Interviewer: The target is a response regulator from Flavobacterium, possibly just one domain of it. Such proteins receive signals in bacterial two-component systems. Its sequence is: MKQLDTILLIDDDFATNYLHKKIISKSGIDTPIEVANDGEEGINKLLSLNKSINNENATILVFLDLNMPVMDGWGFLKQFAIIRSTVLCNVDLYVLSSSINPDDKARATSNSLVIDYYPKPLSIATLKNIRSNYL
The binder is a nanobody of 118 residues, and both chains are numbered sequentially. The starting design is: QVKLEESGGGLVQAGGSLRLSCAASGRTSSINSVGWFRQTPGKERELVAAIRILDGRTHYADSVKGRFTISRDNAKSTVYLQMNSLKPEDTAVYYCAAQVRGESDLYWGPGTQVTVSS

Folding the sequences together gives this model.
Amino acid sequence: MKQLDTILLIDDDFATNYLHKKIISKSGIDTPIEVANDGEEGINKLLSLNKSINNENATILVFLDLNMPVMDGWGFLKQFAIIRSTVLCNVDLYVLSSSINPDDKARATSNSLVIDYYPKPLSIATLKNIRSNYL
Amino acid sequence: QVKLEESGGGLVQAGGSLRLSCAASGRTSSINSVGWFRQTPGKERELVAAIRILDGRTHYADSVKGRFTISRDNAKSTVYLQMNSLKPEDTAVYYCAAQVRGESDLYWGPGTQVTVSS
Repeated sequence: MKQLDTILLIDDDFATNYLHKKIISKSGIDTPIEVANDGEEGINKLLSLNKSINNENATILVFLDLNMPVMDGWGFLKQFAIIRSTVLCNVDLYVLSSSINPDDKARATSNSLVIDYYPKPLSIATLKNIRSNYL
Repeated sequence: QVKLEESGGGLVQAGGSLRLSCAASGRTSSINSVGWFRQTPGKERELVAAIRILDGRTHYADSVKGRFTISRDNAKSTVYLQMNSLKPEDTAVYYCAAQVRGESDLYWGPGTQVTVSS
């Protein structure tokens, strides 16, 4: 199983980020958490984490919100696709949304960089299931 | 570095009002959002209200909606919490916290006591 090194939350919403940090902790996950507040900051943080971790066996677990200012989640996915070949670490990416929009779900899940699509907020059950994929 | 300081706490009768202030100093232009939290003995800190500095988008806990209003004065680098129709269950230490661009951890103030008597 892959090593989980860092969780990266890409979401502009202060309340959601605080809630997710609490839920991750309550799920028994002690992995370090990094936060980015838009897609551009998300790309920069991902590249910085990749460089500092510098380990092809390490995984960055990304939770990506779609609706953000400056650069949205779709913009993040486009830029990540461009730079993916330069990233040594494993990147496991889930899209989160408060929207019940079937078109967004279909679009997200058709993207090869996206593992799955979940509604916000993440549940303890969902996080425990995701965590079980790692050492 | 960002430093936060709360003021405006105190003792108030039920049904009364208080206005809390959260003054920020240091690299205040890097603050993306400010939140107000409260904590009672034996309980975890609870998010009460939050404001995004750039556009003023707000969030409120259900327990305070319609009674509390968060606002900002960017010129003074200060965020306010107007607390109306106070109840004894609003008694807590109130903390402000800031989310700074590029940083994953929050900056916290030292807290201010609010006590609502019946």
Where on the target does it sit?

Designer: Around the target's F14, at the start of a helix that also offers A15, N17, Y18, K21 and K22. Beside it lie acidic D12 and D13, the strand residues I33, E34 and V35, then N37, E41 and K45. So the site is a greasy patch ringed by charges of both signs. In the starting model, the binder's S33, F37, A50, Q99 and L106 all pack against F14, while its E44 pairs with K22 and its R52 and R57 with the acids.

Interviewer: How are the effects of mutations judged?

Designer: By computation alone: the structures are modelled, the effects are read from the predicted interfaces, and no experiment backs either. Each step mutates the parent, meaning the best design so far.

Interviewer: The first step is S104->H, in CDR3. What does it do?

Designer: It is predicted to be damaging, so the starting design remains the parent. S104 is a busy residue: its backbone hydrogen-bonds to the target's K21, and its side chain to E34 and the backbone of V35. H104 only grazes V35, N37 and E41. A bulky ring probably can't fit where a small hydroxyl did.

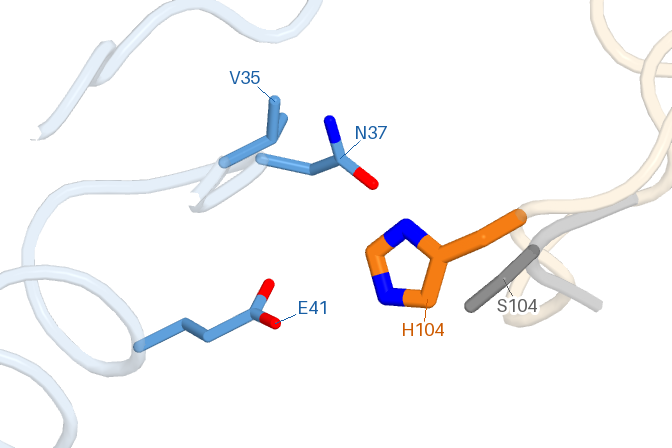
Close-up of S104->H, with the old side chain in gray, the new one in orange and the target's V35, N37 and E41 in blue. Dashes in these pictures mark polar contacts in a single prediction; only those that persist from model to model count as bonds in the text.

Interviewer: Next, S33->Y in CDR1 comes together with D105->E in CDR3.

Designer: Computed binding goes down sharply, and the parent stands. Yet the contacts look richer: S33 only packs against the target's F14, whereas Y33 also touches D13 and hydrogen-bonds to the backbone of D12. Residue 105 has no steady target contact either way. The contacts don't explain the drop, and the pair leaves open which mutation is responsible.

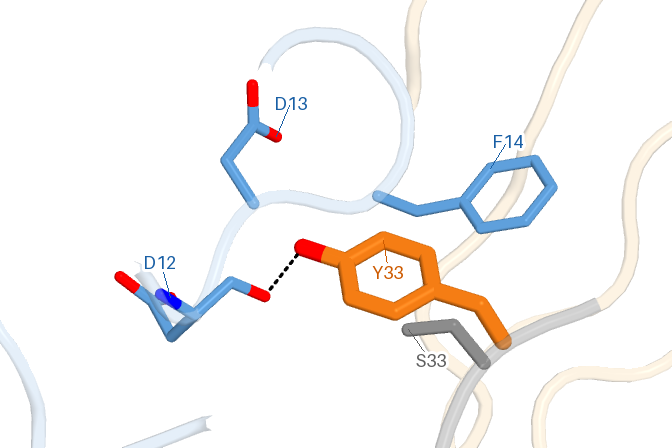
Close-up of S33->Y, with the target's D12, D13 and F14.

Interviewer: Then another pair, both in CDR3: G102->A and L106->Q.

Designer: This pair is predicted to be strongly damaging, so nothing is carried forward. The backbone of G102 bonds to the target's E41 and K45; A102 keeps only the E41 bond. Q106 still packs on F14, as L106 does, but the binder's A50 loses its own packing there. Perhaps a polar side chain suits greasy F14 less well, though the two mutations can't be separated.

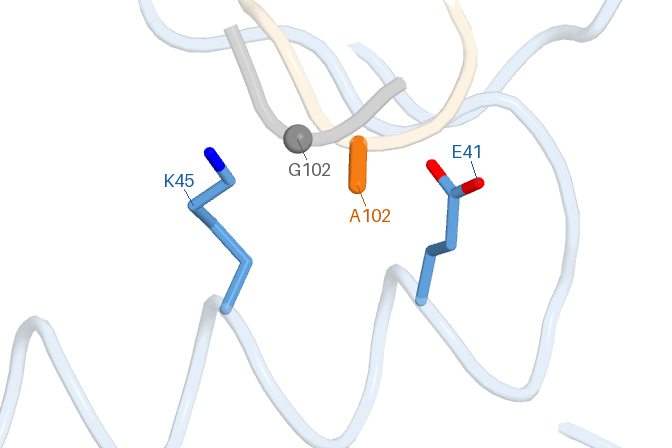
Close-up of G102->A, with the target's E41 and K45.

Interviewer: Position 106 again, now alone: L106->D.

Designer: Computed binding goes up, and this design becomes the parent. L106 packs on the target's F14; D106 still does, and adds a salt bridge with K21. That pairing of opposite charges is the likely reason. Around it, the binder's Q99 gains a hydrogen bond to N17 and W108 packs on Y18, while N32 loses its bond to N37.

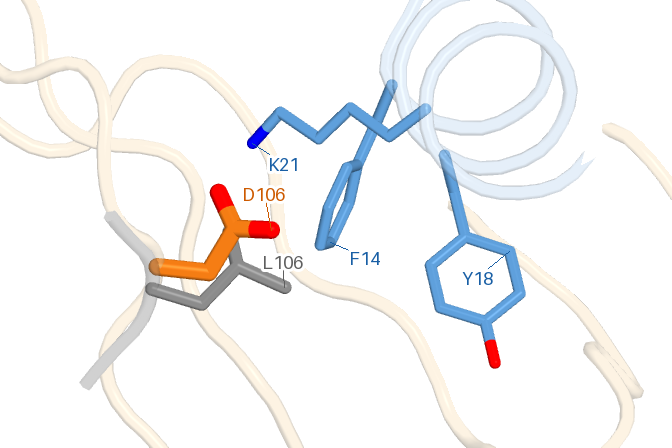
Close-up of L106->D, with the target's F14, Y18 and K21.

Interviewer: What about V100->D, also in CDR3?

Designer: Damaging by a wide margin, according to the prediction, so the parent keeps V100. Neither side chain does more than brush the target's N37. One backbone hydrogen bond, from the binder's R45 to Y18, disappears, but that hardly accounts for so large a fall. The contacts leave this one mostly unexplained.

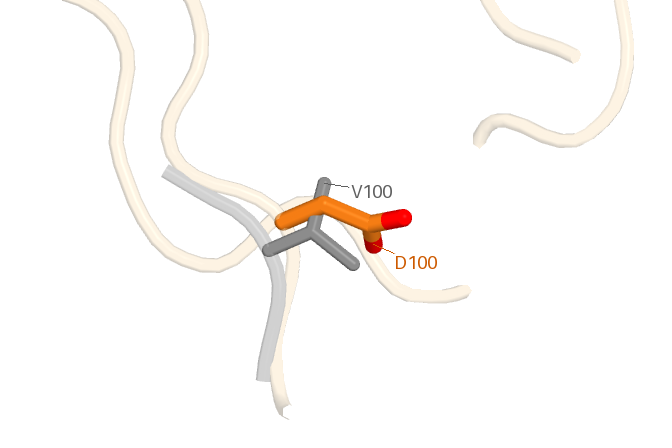
Close-up of V100->D, where no target residue is close enough to be drawn.

Interviewer: I53->M, in CDR2?

Designer: It is predicted to be tolerated, with computed binding about level, and the parent is unchanged. Neither I53 nor M53 has a steady contact with the target. Swapping one greasy side chain for another away from the interface would be expected to matter little.

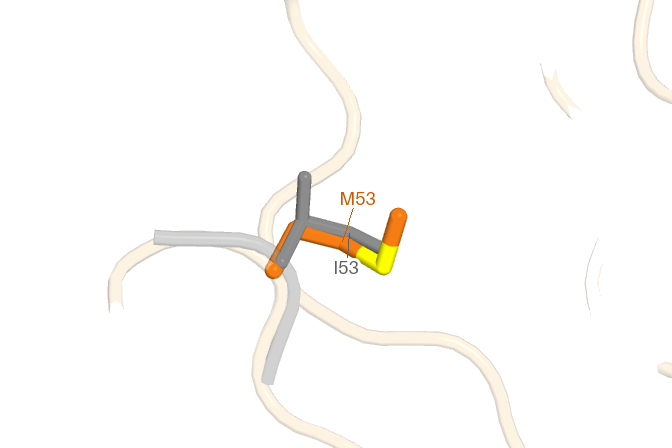
Close-up of I53->M, where no target residue is close enough to be drawn.

Interviewer: And V34->M, in CDR1?

Designer: Computed binding barely moves, so this too counts as tolerated and isn't carried forward. V34 and M34 both just graze the target's F14, and both are hydrophobic. The binder's R101 picks up salt bridges with D38 and E41, but the prediction doesn't reward them.

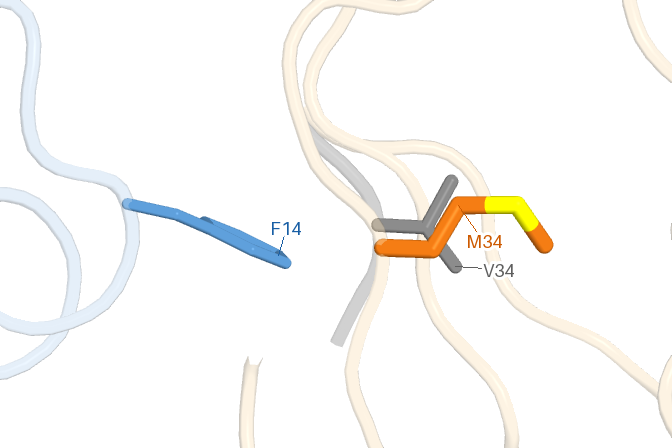
Close-up of V34->M, with the target's F14.

Interviewer: Q99->K puts a positive charge into CDR3. How does it fare?

Designer: Badly: it is predicted to be highly damaging, and Q99 stays in the parent. That glutamine packs on the target's F14 while its side chain hydrogen-bonds to N17 and to the backbone of D12. With K99, the model finds no placement it can trust. Lysine probably can't replace what the neutral amide does there.

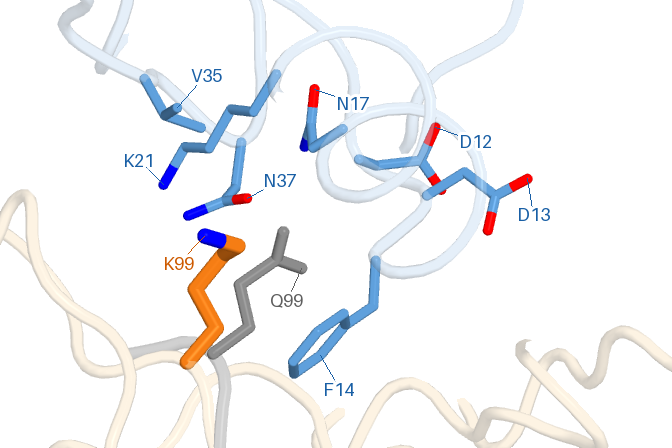
Close-up of Q99->K, with the target's D12, D13, F14, N17, K21, V35 and N37.

Interviewer: G35->R, at the end of CDR1?

Designer: Computed binding falls a long way, and the parent holds. G35 lightly touches the target's F14, and the model with R35 gives no reliable pose. The likely problem is size: arginine is long and charged, and glycine has no side chain at all.

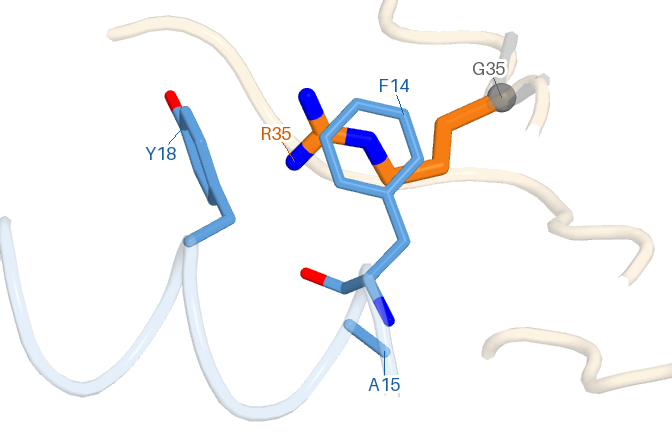
Close-up of G35->R, with the target's F14, A15 and Y18.

Interviewer: S104->H returns, this time on a parent that carries D106.

Designer: It is again predicted to be damaging, now severely, and S104 stays. The serine's bonds to the target's K21, E34 and V35 give way to a single one, from the H104 side chain to the backbone of I33. A new salt bridge between the binder's R101 and D38 doesn't make up for that. As before, the ring is probably too bulky to keep the serine's bonds.

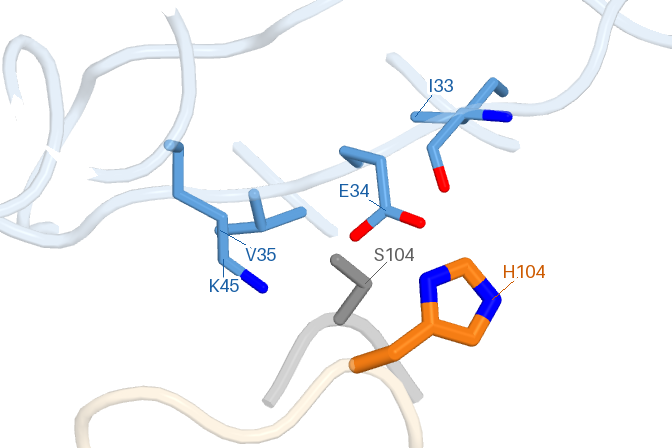
Close-up of S104->H, with the target's I33, E34, V35 and K45.

Interviewer: Now G102->Y with D106->Y, two aromatics in CDR3.

Designer: Computed binding goes down, and the parent is kept. Y102 holds on to the backbone bonds with the target's E41 and K45 and adds contacts with N44. Y106 packs on F14 and Y18, but has no charge to pair with K21. Losing that salt bridge may well outweigh the added packing, though the pair doesn't isolate it.

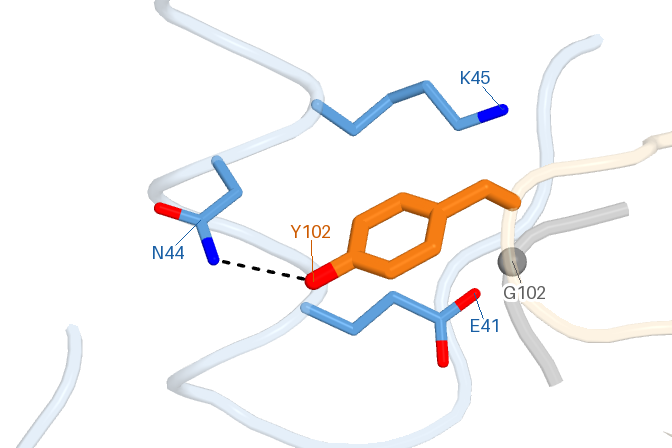
Close-up of G102->Y, with the target's E41, N44 and K45.

Interviewer: D106->Q, on its own?

Designer: The prediction is heavily damaging, so D106 remains. The comparison is a clean one: Q106 still packs on the target's F14, but the salt bridge with K21 is gone. Glutamine is close to aspartate in polarity but lacks its charge, which points to the charge as what counts.

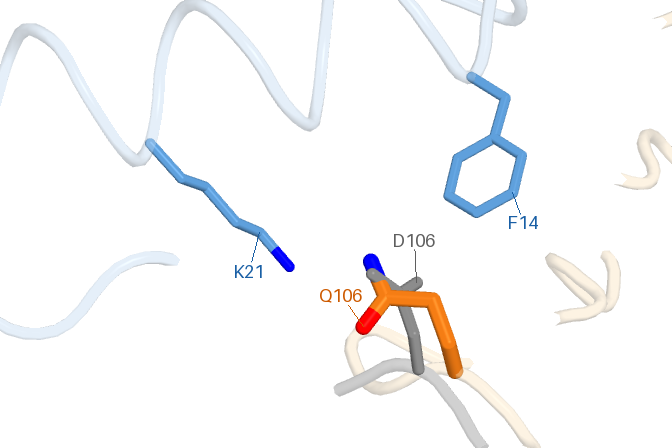
Close-up of D106->Q, with the target's F14 and K21.

Interviewer: A98->K, again in CDR3?

Designer: This one is predicted to be damaging, and the parent doesn't change. Residue 98 only skims the target's F14, as alanine or as lysine. Nearby, the binder's Q99 loses its hydrogen bond to N17, while R101 gains salt bridges with D38 and E41. The lost bond may contribute, but the contacts don't settle it.

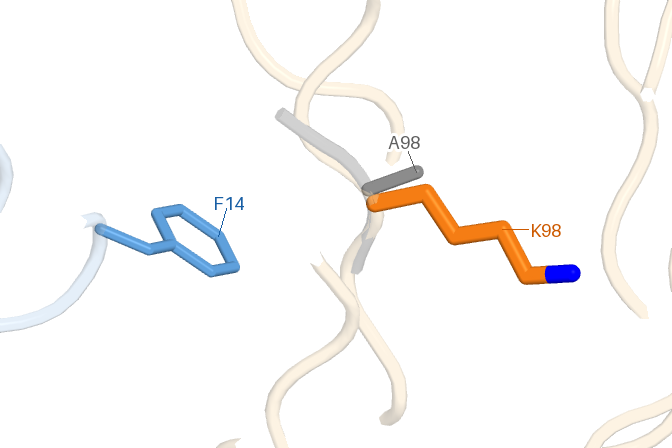
Close-up of A98->K, with the target's F14.

Interviewer: Over to CDR2, with A50->V.

Designer: It is predicted to be advantageous, and V50 joins D106 in the new parent. In the previous parent A50 has no steady contact with the target; V50 packs on F14. A slightly larger greasy side chain probably fills the space beside that ring better. The binder's R101 also forms a salt bridge with D38.

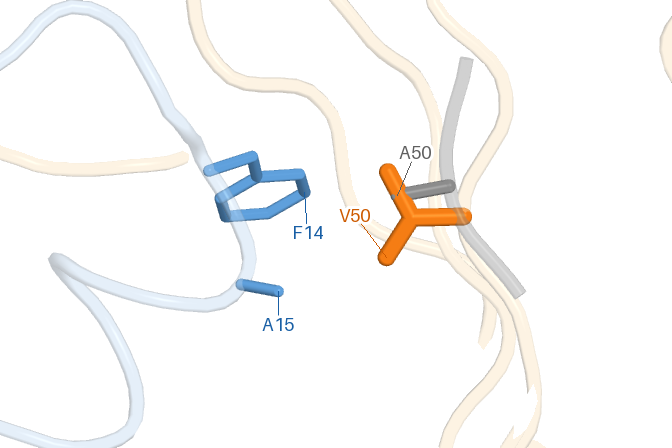
Close-up of A50->V, with the target's F14 and A15.

Interviewer: Next, G102->K together with D106->M.

Designer: Computed binding drops steeply, so neither is kept. In the parent, the backbone of G102 bonds to the target's E41, and D106 packs on F14 and pairs with K21. The model finds no dependable pose for the double mutant. Methionine can't form that salt bridge, which is one plausible cause, but the two effects can't be told apart.

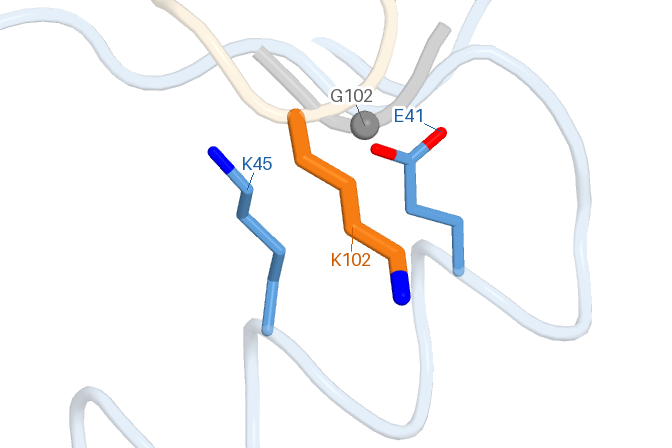
Close-up of G102->K, with the target's E41 and K45.

Interviewer: Two in CDR1: N32->L and V34->M.

Designer: Together they are predicted to be advantageous, and both enter the parent. The N32 side chain gives up its hydrogen bond to the backbone of the target's D12, and L32 packs on N37 instead. M34 grazes F14 much as V34 does. Since V34->M alone is neutral on an earlier parent, L32 may bring most of the benefit, but the contacts don't show why.

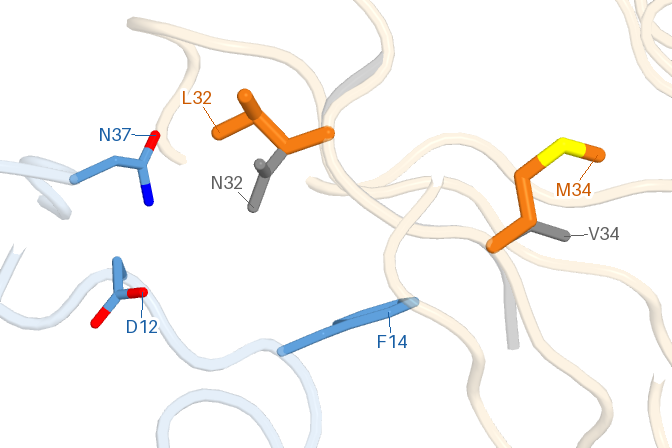
Close-up of N32->L and V34->M, with the target's D12, F14 and N37.

Interviewer: And G102->I, without a partner?

Designer: Computed binding goes down, and G102 stays. Its backbone bonds to the target's N37, E41 and K45; I102 keeps only the K45 bond and packs on E41. A branched side chain probably keeps the loop from sitting as close.

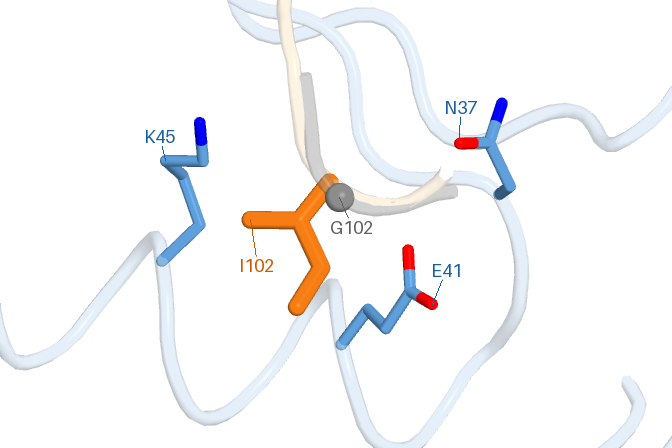
Close-up of G102->I, with the target's N37, E41 and K45.

Interviewer: That is the last step. Which design comes out on top?

Designer: The parent with L32, M34, V50 and D106, whose computed binding is far above that of the starting design. Its sequence is: QVKLEESGGGLVQAGGSLRLSCAASGRTSSILSMGWFRQTPGKERELVAVIRILDGRTHYADSVKGRFTISRDNAKSTVYLQMNSLKPEDTAVYYCAAQVRGESDDYWGPGTQVTVSS

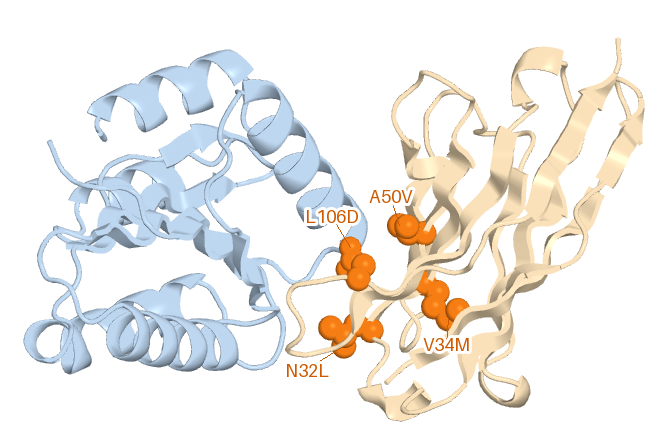
The whole final complex, with the target in pale blue, the binder in pale orange and the side chains that differ from the start as orange spheres.

Interviewer: So what does this target want from a binder?

Designer: The predictions favor a greasy surface around the target's F14, with charges placed at its rim. Position 106 wants an acid to pair with K21: glutamine there is clearly worse, and tyrosine and methionine fare poorly too, though only in pairs. Position 50 favors valine over alanine, against F14.

Two CDR3 residues work through hydrogen bonds. Q99 should stay a neutral amide rather than become lysine, and S104 should stay small, since histidine fails on two different parents. G102 is best left as glycine: isoleucine alone is damaging, and alanine, tyrosine and lysine all appear in losing pairs.

In CDR1, leucine at 32 with methionine at 34 is favored as a pair, and 34 alone accepts either valine or methionine. Arginine at 35, lysine at 98 and aspartate at 100 are best avoided, even though those positions hardly touch the target. Tyrosine at 33 is an open question, as it is tried only alongside another mutation.

Interviewer: And the residues that never change?

Designer: In the final model, the binder's F37, L47 and W108 pack around the target's A15 and Y18, E44 pairs with K22 and K26, and R52 with D12. Keeping them is sensible, but no step tests them. One caution: salt bridges from R101 appear in better, neutral and worse designs alike, so an extra contact in a model doesn't by itself predict better binding.